A nanobody against ferrous iron transport protein A

An arginine sat in the middle of the binding site, just past the end of a short strand, with prolines and leucines on either flank. It belonged to the target, ferrous iron transport protein A from Allomuricauda, and the binder was a 117-residue nanobody. Nothing here rests on binding measurements; every structure and outcome was computed.

Target sequence: MATVADLTQGQKGIIKDFAEHVLPIKLLELGCLPGNSIELIQVAPLNDPIYINLSGSHIAIRRSLAELIELDIIEETQAL

Starting binder: QVQLAESGGGLVQPGGSLRLSCSASGGDFDDLSFGWYRQAPGKQRELVASIEDADTGYTNYADSVKGRFTISRDNVEKRVYLEMNNLKPEDTAVYYCNALDIMNDYWGQGTQVTVSS

Modelled complex:
């Protein structure tokens, strides 16, 4: 099972699932919802926090939170 | 803007205890994720413990401190604590409070903890 924490720089995934009671509501408001994409922009020098592109927003989250967001990882497989 | 101020550092003997405090002002405290980091001389800064926002309260610890340190937050007084027990010389470092508001990170100036006889 892949999570946001398993992405490498520039890799994208489609959000599958997460425990809603654990994620900050601000992530939900920014589009952290099933069906939306996440891209890993970079990891801070100390491997935490990580910087992601969430539906066009560039945000920082802790790696422990990223481990809670389940993804289908993609490698540019769709043209549409 | 969020401003953070650490306190509670000092000199303690091996096996002793300290409680670090981080006061936060500005921003919305309940929405912030907090972390304690430390940096020993000649080493890289490392995460020690983290606690997520007021609603979730999810905690995480570095393996080196698990069972000895406890992070907590007081959402009324707008403070974050690190309870450090059974301190060892290798815990000697400057300890930094960190906050994330999802879009930005903020850092305190640090507080020195020295574990020595």
């Amino acid at each position: 099972m892949a999570t946001v924490a398993d992405l490498t720089q520039g890799q994208k995934g489609i959000i599958k699932d997460f425990a809603e009671h654990v994620l900050p509501i601000k992530l939900l408001e920014l589009g952290c919802l099933p069906g939306n994409s996440i891209e890993l922009i970079q990891v801070a020098p100390l491997n935490d926090p990580i910087y992601i592109n969430l539906s066009g927003s560039h945000i920082a989250i802790r790696r422990s939170l990223a481990e809670l967001i389940e993804l289908d990882i993609i490698e540019e497989t769709q043209a549409l | 803007q969020v401003q953070l101020a650490e306190s509670g550092g000092g000199l303690v003997q091996p096996g002793g205890s300290l409680r670090l405090s981080c006061s936060a002002s500005g921003g919305d405290f309940d929405d912030l994720s907090f972390g304690w980091y430390r940096q020993a001389p000649g080493k890289q800064r490392e995460l020690v413990a983290s606690i997520e926002d007021a609603d979730t309260g999810y905690t995480n610890y570095a393996d080196s401190v698990k069972g000895r340190f406890t992070i907590s937050r007081d959402n009324v007084e707008k403070r974050v604590y690190l309870e450090m027990n059974n301190l060892k010389p290798e815990d000697t470092a400057v300890y930094y409070c960190n906050a994330l508001d999802i879009m930005n990170d903020y850092w305190g100036q640090g507080t020195q903890v020295t574990v020595s006889s």

Residues were numbered sequentially along each chain, without an antibody scheme. That arginine, Arg62, began with hydrogen bonds to the binder's Ser33, Tyr37 and Asn98. The binder's three variable loops, CDR1 to CDR3, and part of its framework covered the surrounding surface. A script chose the edits, making each mutant from the running best and comparing the two.

1. The edit p.Gly35Leu added a side chain in CDR1, where glycine had only grazed the target's Arg62. Its predicted effect on binding was a probable impairment. The mutant could not be placed reliably on the target, so its contacts were unknown. Glycine takes almost no room, and leucine may have crowded the polar groups around the arginine.

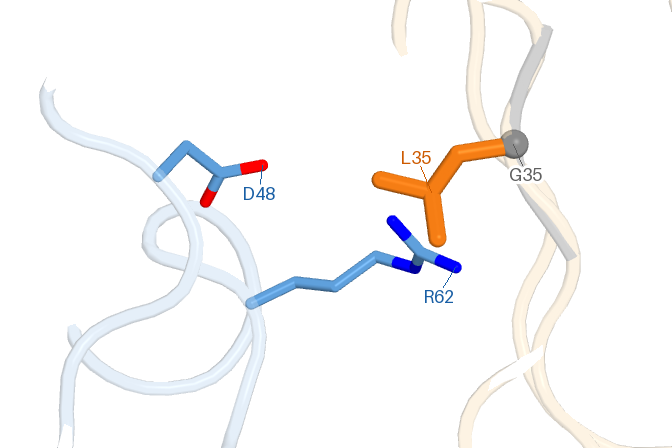
Close-up of p.Gly35Leu laid onto the earlier pose near Asp48 and Arg62, with the old residue gray, the new one orange and the target's residues blue. Dashes in these pictures mark polar contacts in a single prediction; some don't hold up in repeat predictions, and the text doesn't count them.

2. In CDR2, p.Thr56Val replaced a threonine that rested against the target's Val22. Binding was predicted to stay put, and the edit was dropped. Valine touched Val22 and Pro24, while the binder's Tyr37, Leu47 and Tyr58 also picked up contacts. The two side chains are nearly the same shape, so this target loop probably had little preference between a hydroxyl and a methyl.

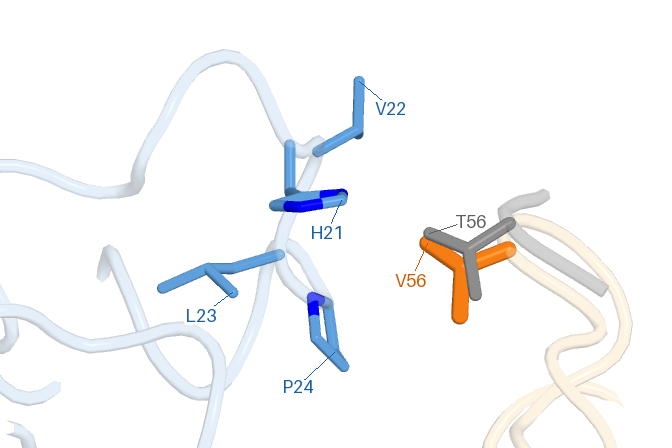
Close-up of p.Thr56Val with target residues His21, Val22, Leu23 and Pro24.

3. This mutant combined p.Leu100Glu and p.Ile102Lys in CDR3. Leu100 had lain against the target's Pro49, Ile61 and Arg62; Ile102 had touched Lys26 and Ile59 and made a backbone-to-backbone hydrogen bond with Ala60. The binder came out likely looser than the running best, with no dependable pose. Burying charges against largely nonpolar surface is costly, a plausible cause, though neither edit could be blamed individually.

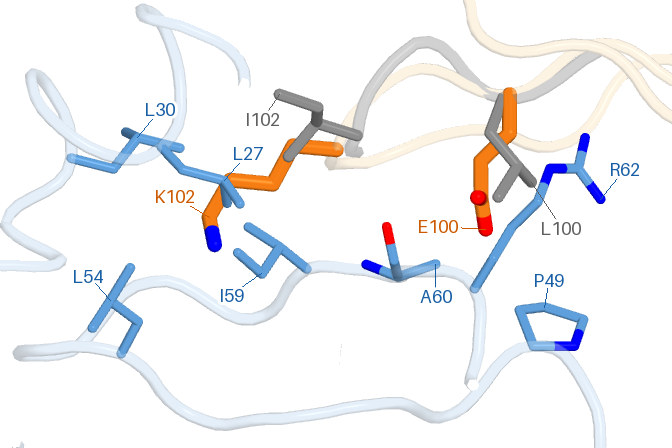
Close-up of p.Leu100Glu and p.Ile102Lys laid onto the earlier pose, near target residues including Pro49, Ile59, Ala60 and Arg62.

4. The edit p.Asn98Arg changed a CDR3 asparagine that hydrogen-bonded to the target's Arg62. The prediction was a probable impairment, and no convincing complex emerged. A small neutral amide can accept a hydrogen bond from arginine. A second arginine cannot, and presumably brought both excess length and a repelling charge.

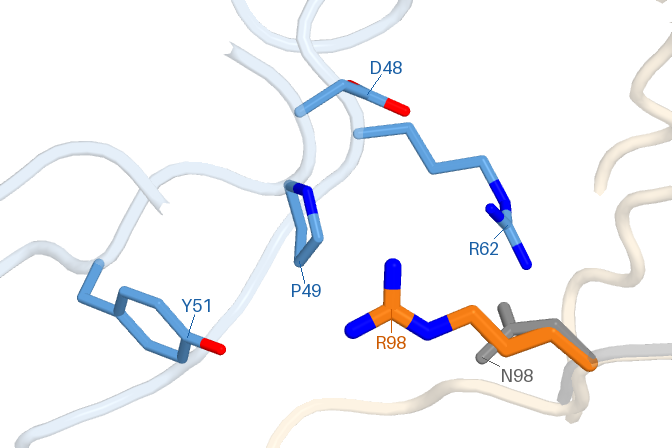
Close-up of p.Asn98Arg laid onto the earlier pose, with target residues Asp48, Pro49, Tyr51 and Arg62.

5. With p.Asp105Glu, a CDR3 aspartate that just brushed the target's Tyr51 grew by one methylene. Predicted binding went up, and this mutant became the running best. Glu105 packed against the target's Pro49 and the binder's Trp107 met the target's Leu46, although Tyr37 gave up its hydrogen bond to Arg62. The charge was unchanged, so the extra reach probably helped seat the binder against this target loop.

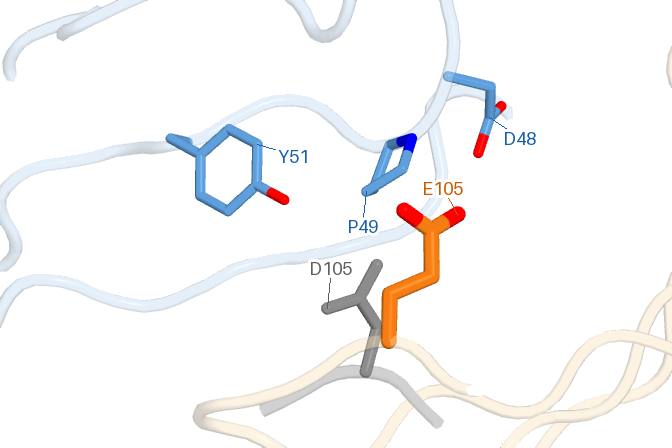
Close-up of p.Asp105Glu with target residues Asp48, Pro49 and Tyr51.

6. The edits p.Ser33Asp and p.Leu100Phe came together. In CDR1, Ser33 had hydrogen-bonded to the target's Arg62, through both backbone and side chain; Leu100 had touched Pro49, Ala60, Ile61 and Arg62. The binder was predicted to be far looser than the running best, and its position was unresolved. Aspartate beside arginine looks attractive on paper, but either enlarged side chain might have upset a close fit.

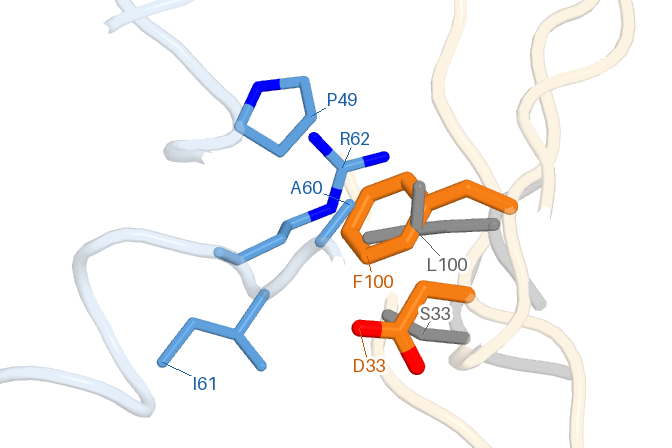
Close-up of p.Ser33Asp and p.Leu100Phe with target residues Pro49, Ala60, Ile61 and Arg62.

7. A single edit, p.Ser33Tyr, changed the same serine that hydrogen-bonded to the target's Arg62. The computed result was a probable impairment, and a large one, with no trustworthy pose. Tyrosine keeps a hydroxyl but carries it at the far end of a ring, which probably neither fitted here nor reproduced serine's short reach.

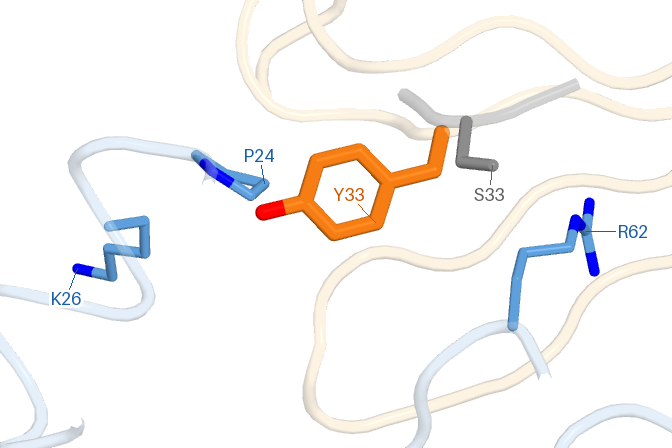
Close-up of p.Ser33Tyr with target residues Pro24, Lys26 and Arg62.

8. The edit p.Asp31Trp removed a CDR1 aspartate that lay against the target's Lys26 and formed a salt bridge with it. Predicted binding stayed level, and the running best stood. Tryptophan leaned on the target's Ile25 and Lys26, and the binder's Thr56 reached Leu23. Either the new packing offset the lost salt bridge, or this position contributed little with either residue.

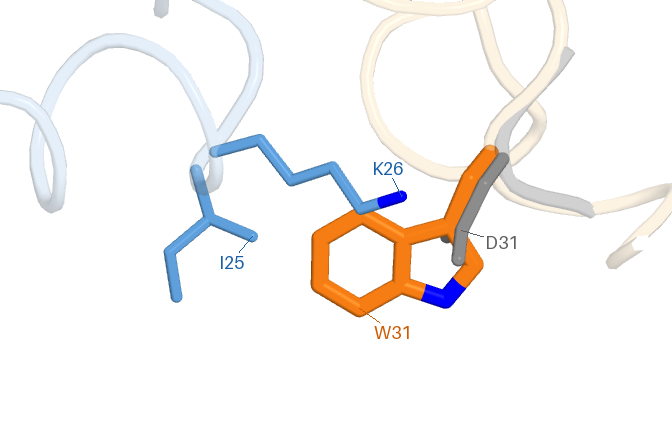
Close-up of p.Asp31Trp with target residues Ile25 and Lys26.

9. In CDR3, p.Met103Tyr replaced a methionine in only faint contact with the target's His58. The binder was modelled as likely tighter than the running best and took its place. Tyr103 settled against Ile59 on the target's strand, and the binder's Tyr58 gained a hydrogen bond to the backbone of Val22. The ring may have covered the strand's edge better, though the distant change could also have contributed.

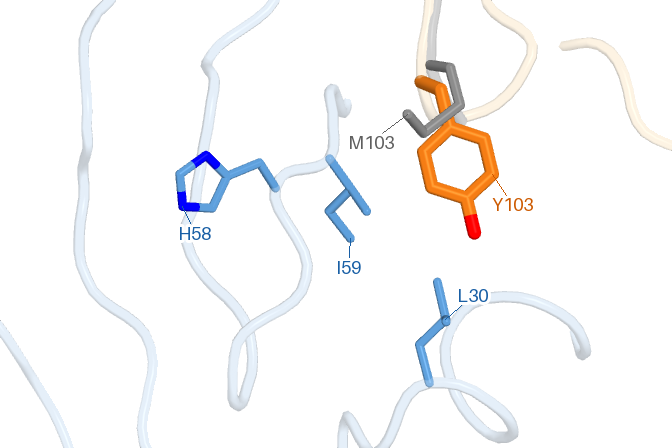
Close-up of p.Met103Tyr with target residues Leu30, His58 and Ile59.

10. The edit p.Asp55Glu lengthened a CDR2 aspartate that had no consistent contact with the target. It was a probable wash for predicted binding and was not kept. Glu55 hydrogen-bonded to the backbone of the target's Ile25, and the binder's Gln44 to that of Pro45. Exposed hydrogen bonds often just replace bonds to water, which may be why these added nothing evident.

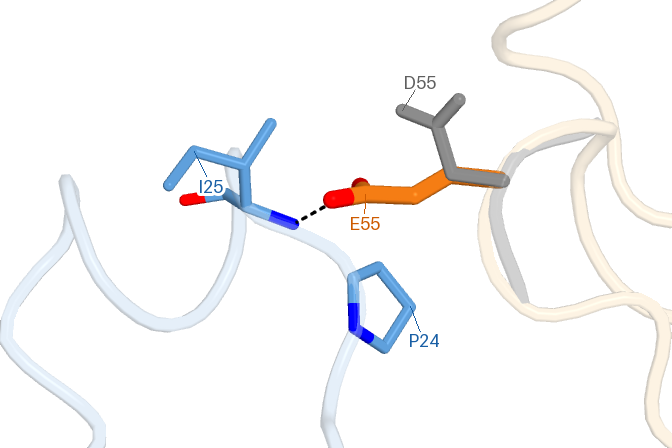
Close-up of p.Asp55Glu with target residues Pro24 and Ile25.

11. The edit p.Ser33Tyr returned, now in a binder carrying Tyr103, with the serine still hydrogen-bonded to the target's Arg62. Predicted binding went down steeply, and again no reliable arrangement was found. The change in CDR3 had not rescued it, consistent with a local shortage of room at position 33.

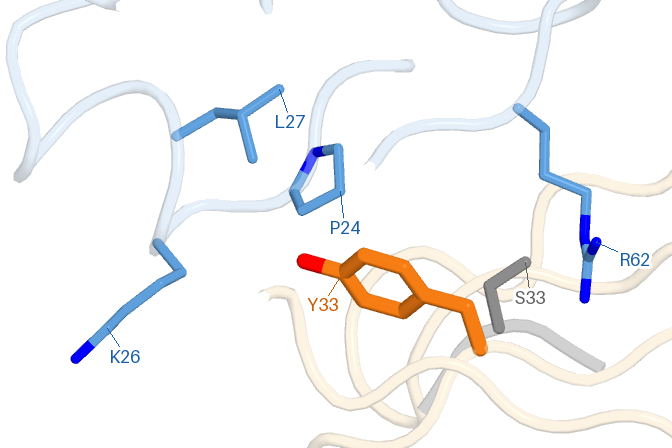
Close-up of p.Ser33Tyr with target residues Pro24, Lys26, Leu27 and Arg62.

12. Next, p.Tyr103Asp exchanged the ring resting on the target's Ile59 for a short acid. The prediction put this binder as likely looser than the running best. Asp103 no longer reached Ile59 and only skimmed the target's His58. A short side chain with its charge close to the backbone was probably a poor match for this partly nonpolar edge.

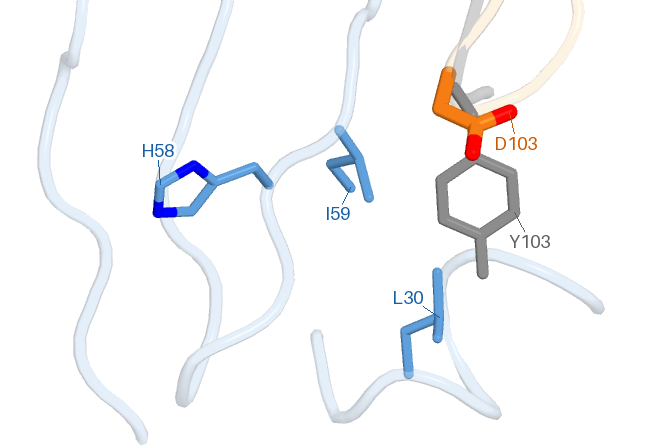
Close-up of p.Tyr103Asp with target residues Leu30, His58 and Ile59.

13. This mutant paired p.Asp53Val in CDR2 with p.Ile102Tyr in CDR3. Asp53 had touched the target's Pro24; Ile102 had touched Lys26, Leu27 and Ile59 and bonded to the backbone of Ala60. Together they were a probable improvement in predicted binding, and both entered the running best. Val53 stayed on Pro24. Tyr102 kept Lys26, Ile59 and the backbone bond, exchanging Leu27 for Leu30 and Ile61. The binder's Asp55 also bonded to the backbone of Ile25, and Thr56 met Leu23. Valine plausibly suited the proline better than an acid did, and tyrosine may have spanned helix and strand more fully, but their shares could not be separated.

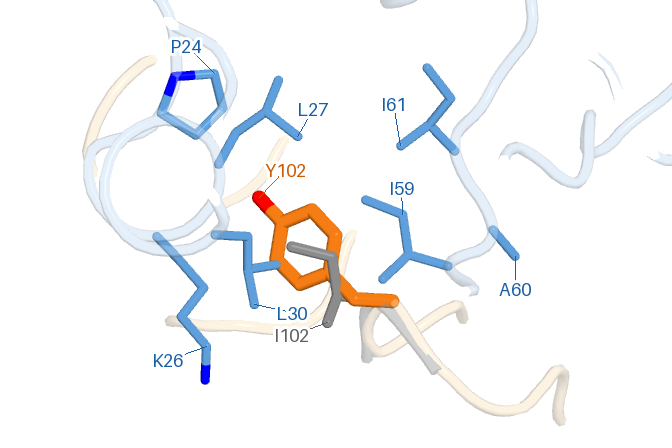
Close-up of p.Ile102Tyr with target residues including Lys26, Leu30, Ile59, Ala60 and Ile61.

14. The edit p.Tyr103Arg put a long basic side chain where tyrosine lay on the target's Ile59. Binding was expected to stay put, so tyrosine was retained. Arg103 made only glancing contact with the target's Tyr51, His58 and Ala60. Packing on Ile59 therefore seemed dispensable, and the contacts did not explain why arginine matched tyrosine when methionine and aspartate had fallen short.

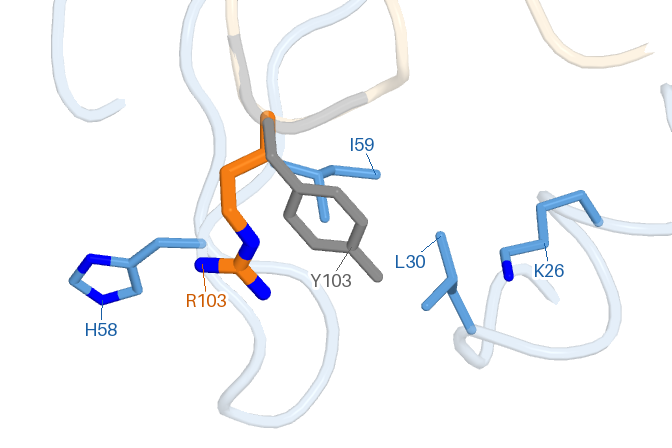
Close-up of p.Tyr103Arg with target residues Lys26, Leu30, His58 and Ile59.

15. Here p.Leu100Phe was made alone, replacing the leucine nestled among the target's Pro49, Ala60, Ile61 and Arg62. The binder was computed to be far looser than the running best. Phe100 kept Pro49 and Arg62 but lost Ala60 and Ile61. The binder's Glu105 also left Pro49, while Ser50 came against Arg62. The rigid ring probably could not sit as deeply as leucine, suggesting that shape mattered as well as nonpolar character.

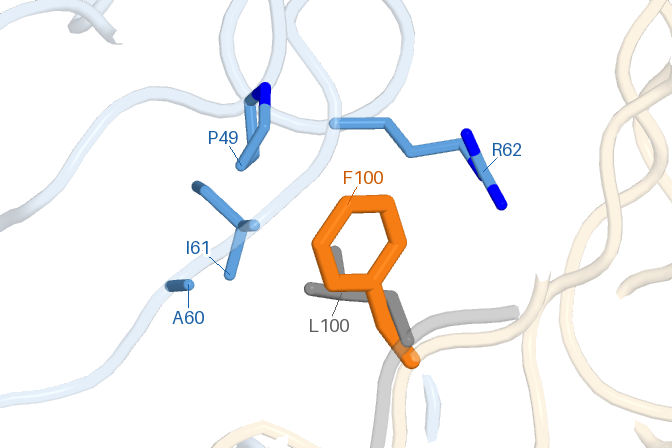
Close-up of p.Leu100Phe with target residues Pro49, Ala60, Ile61 and Arg62.

16. The edits p.Ser33Met and p.Phe34Glu changed neighbours in CDR1. Ser33 had both hydrogen-bonded to and packed against the target's Arg62, which Phe34 hardly touched. The prediction was a probable impairment, and a severe one. Met33 kept only the backbone bond, and Glu34 remained marginal. The binder's Tyr58 lost its bond to Val22, and Leu100 slipped off Ala60. Losing serine's hydroxyl may have been responsible, but position 34 usually points into a nanobody's core, where a charge could also have done harm.

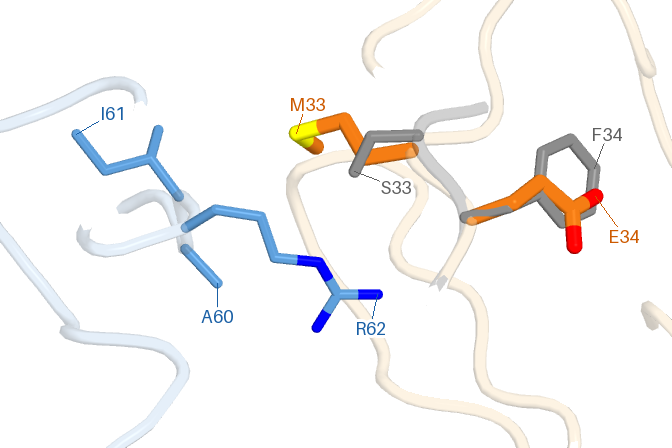
Close-up of p.Ser33Met and p.Phe34Glu with target residues Ala60, Ile61 and Arg62.

17. The edit p.Glu105Lys reversed the charge of the CDR3 residue lying against the target's Pro49. Predicted binding went down sharply, leaving no credible pose. Lysine has ample reach, so length alone seemed insufficient. The position appeared to favor an acid, although no salt bridge to the target explained that preference.

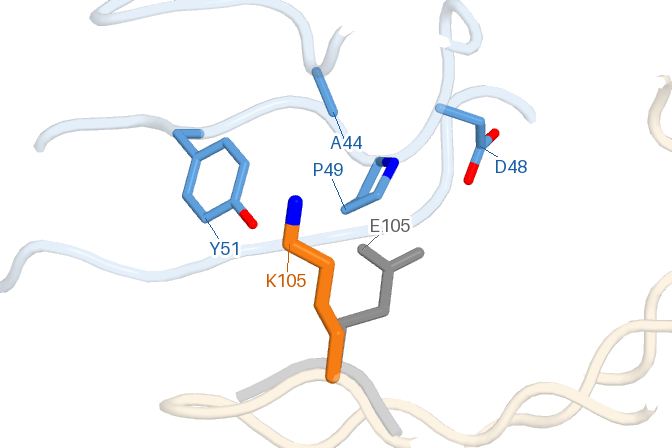
Close-up of p.Glu105Lys laid onto the earlier pose, with target residues Ala44, Asp48, Pro49 and Tyr51.

18. With p.Gly35Tyr, a ring replaced the CDR1 glycine that lay just within reach of the target's Arg62. The modelled binder was likely looser than the running best. Tyr35 hydrogen-bonded to the target's Asp48 and packed against Asp48 and Arg62. Meanwhile the framework's Tyr37 and Leu47 lost hold of Asp48, and Gln44 of Leu46. The ring apparently won its contacts by displacing others; as with leucine, bulk here seemed unwelcome.

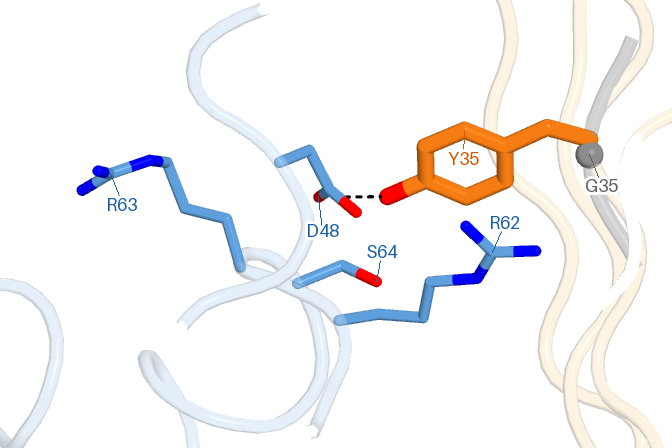
Close-up of p.Gly35Tyr with target residues Asp48, Arg62, Arg63 and Ser64.

The best design overall was mutant 13, carrying p.Asp53Val, p.Ile102Tyr, p.Met103Tyr and p.Asp105Glu. It was predicted to bind far better than the starting binder, with a confidently modelled interface.

Final binder: QVQLAESGGGLVQPGGSLRLSCSASGGDFDDLSFGWYRQAPGKQRELVASIEVADTGYTNYADSVKGRFTISRDNVEKRVYLEMNNLKPEDTAVYYCNALDYYNEYWGQGTQVTVSS

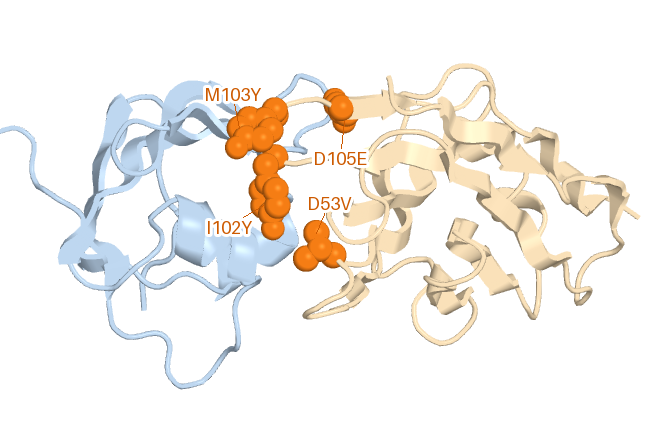
The whole final complex, with the target pale blue, the binder pale orange and side chains that differ from the start as orange spheres.

For this target, the predictions favored small binder residues around its Arg62: Ser33 and Asn98 as neutral hydrogen-bond partners, and Gly35 leaving room. Along the target's strand, they favored leucine at binder position 100, against Pro49, Ala60 and Ile61. Tyr102 fitted beside it, bridging helix and strand and keeping the backbone bond to Ala60, though it was tested only together with Val53 on the target's Pro24. Position 103 did best with tyrosine or arginine, and position 105 with glutamate against Pro49.

On the flanks, the binder's Thr56 and Tyr58 covered the target's Val22 loop, while framework residues Tyr37, Gln44, Arg45, Leu47 and Trp107 held Leu46 and Asp48. Binder positions 31, 55 and 56 accepted the substitutions tried without predicted benefit. The predictions argued against bulk at 33 or 35, phenylalanine at 100, positive charge at 98 or 105, aspartate at 103, and charging 100 and 102 together. Added contacts did not reliably improve predicted binding, and preserving the close fit around the target's Arg62 appeared to matter more.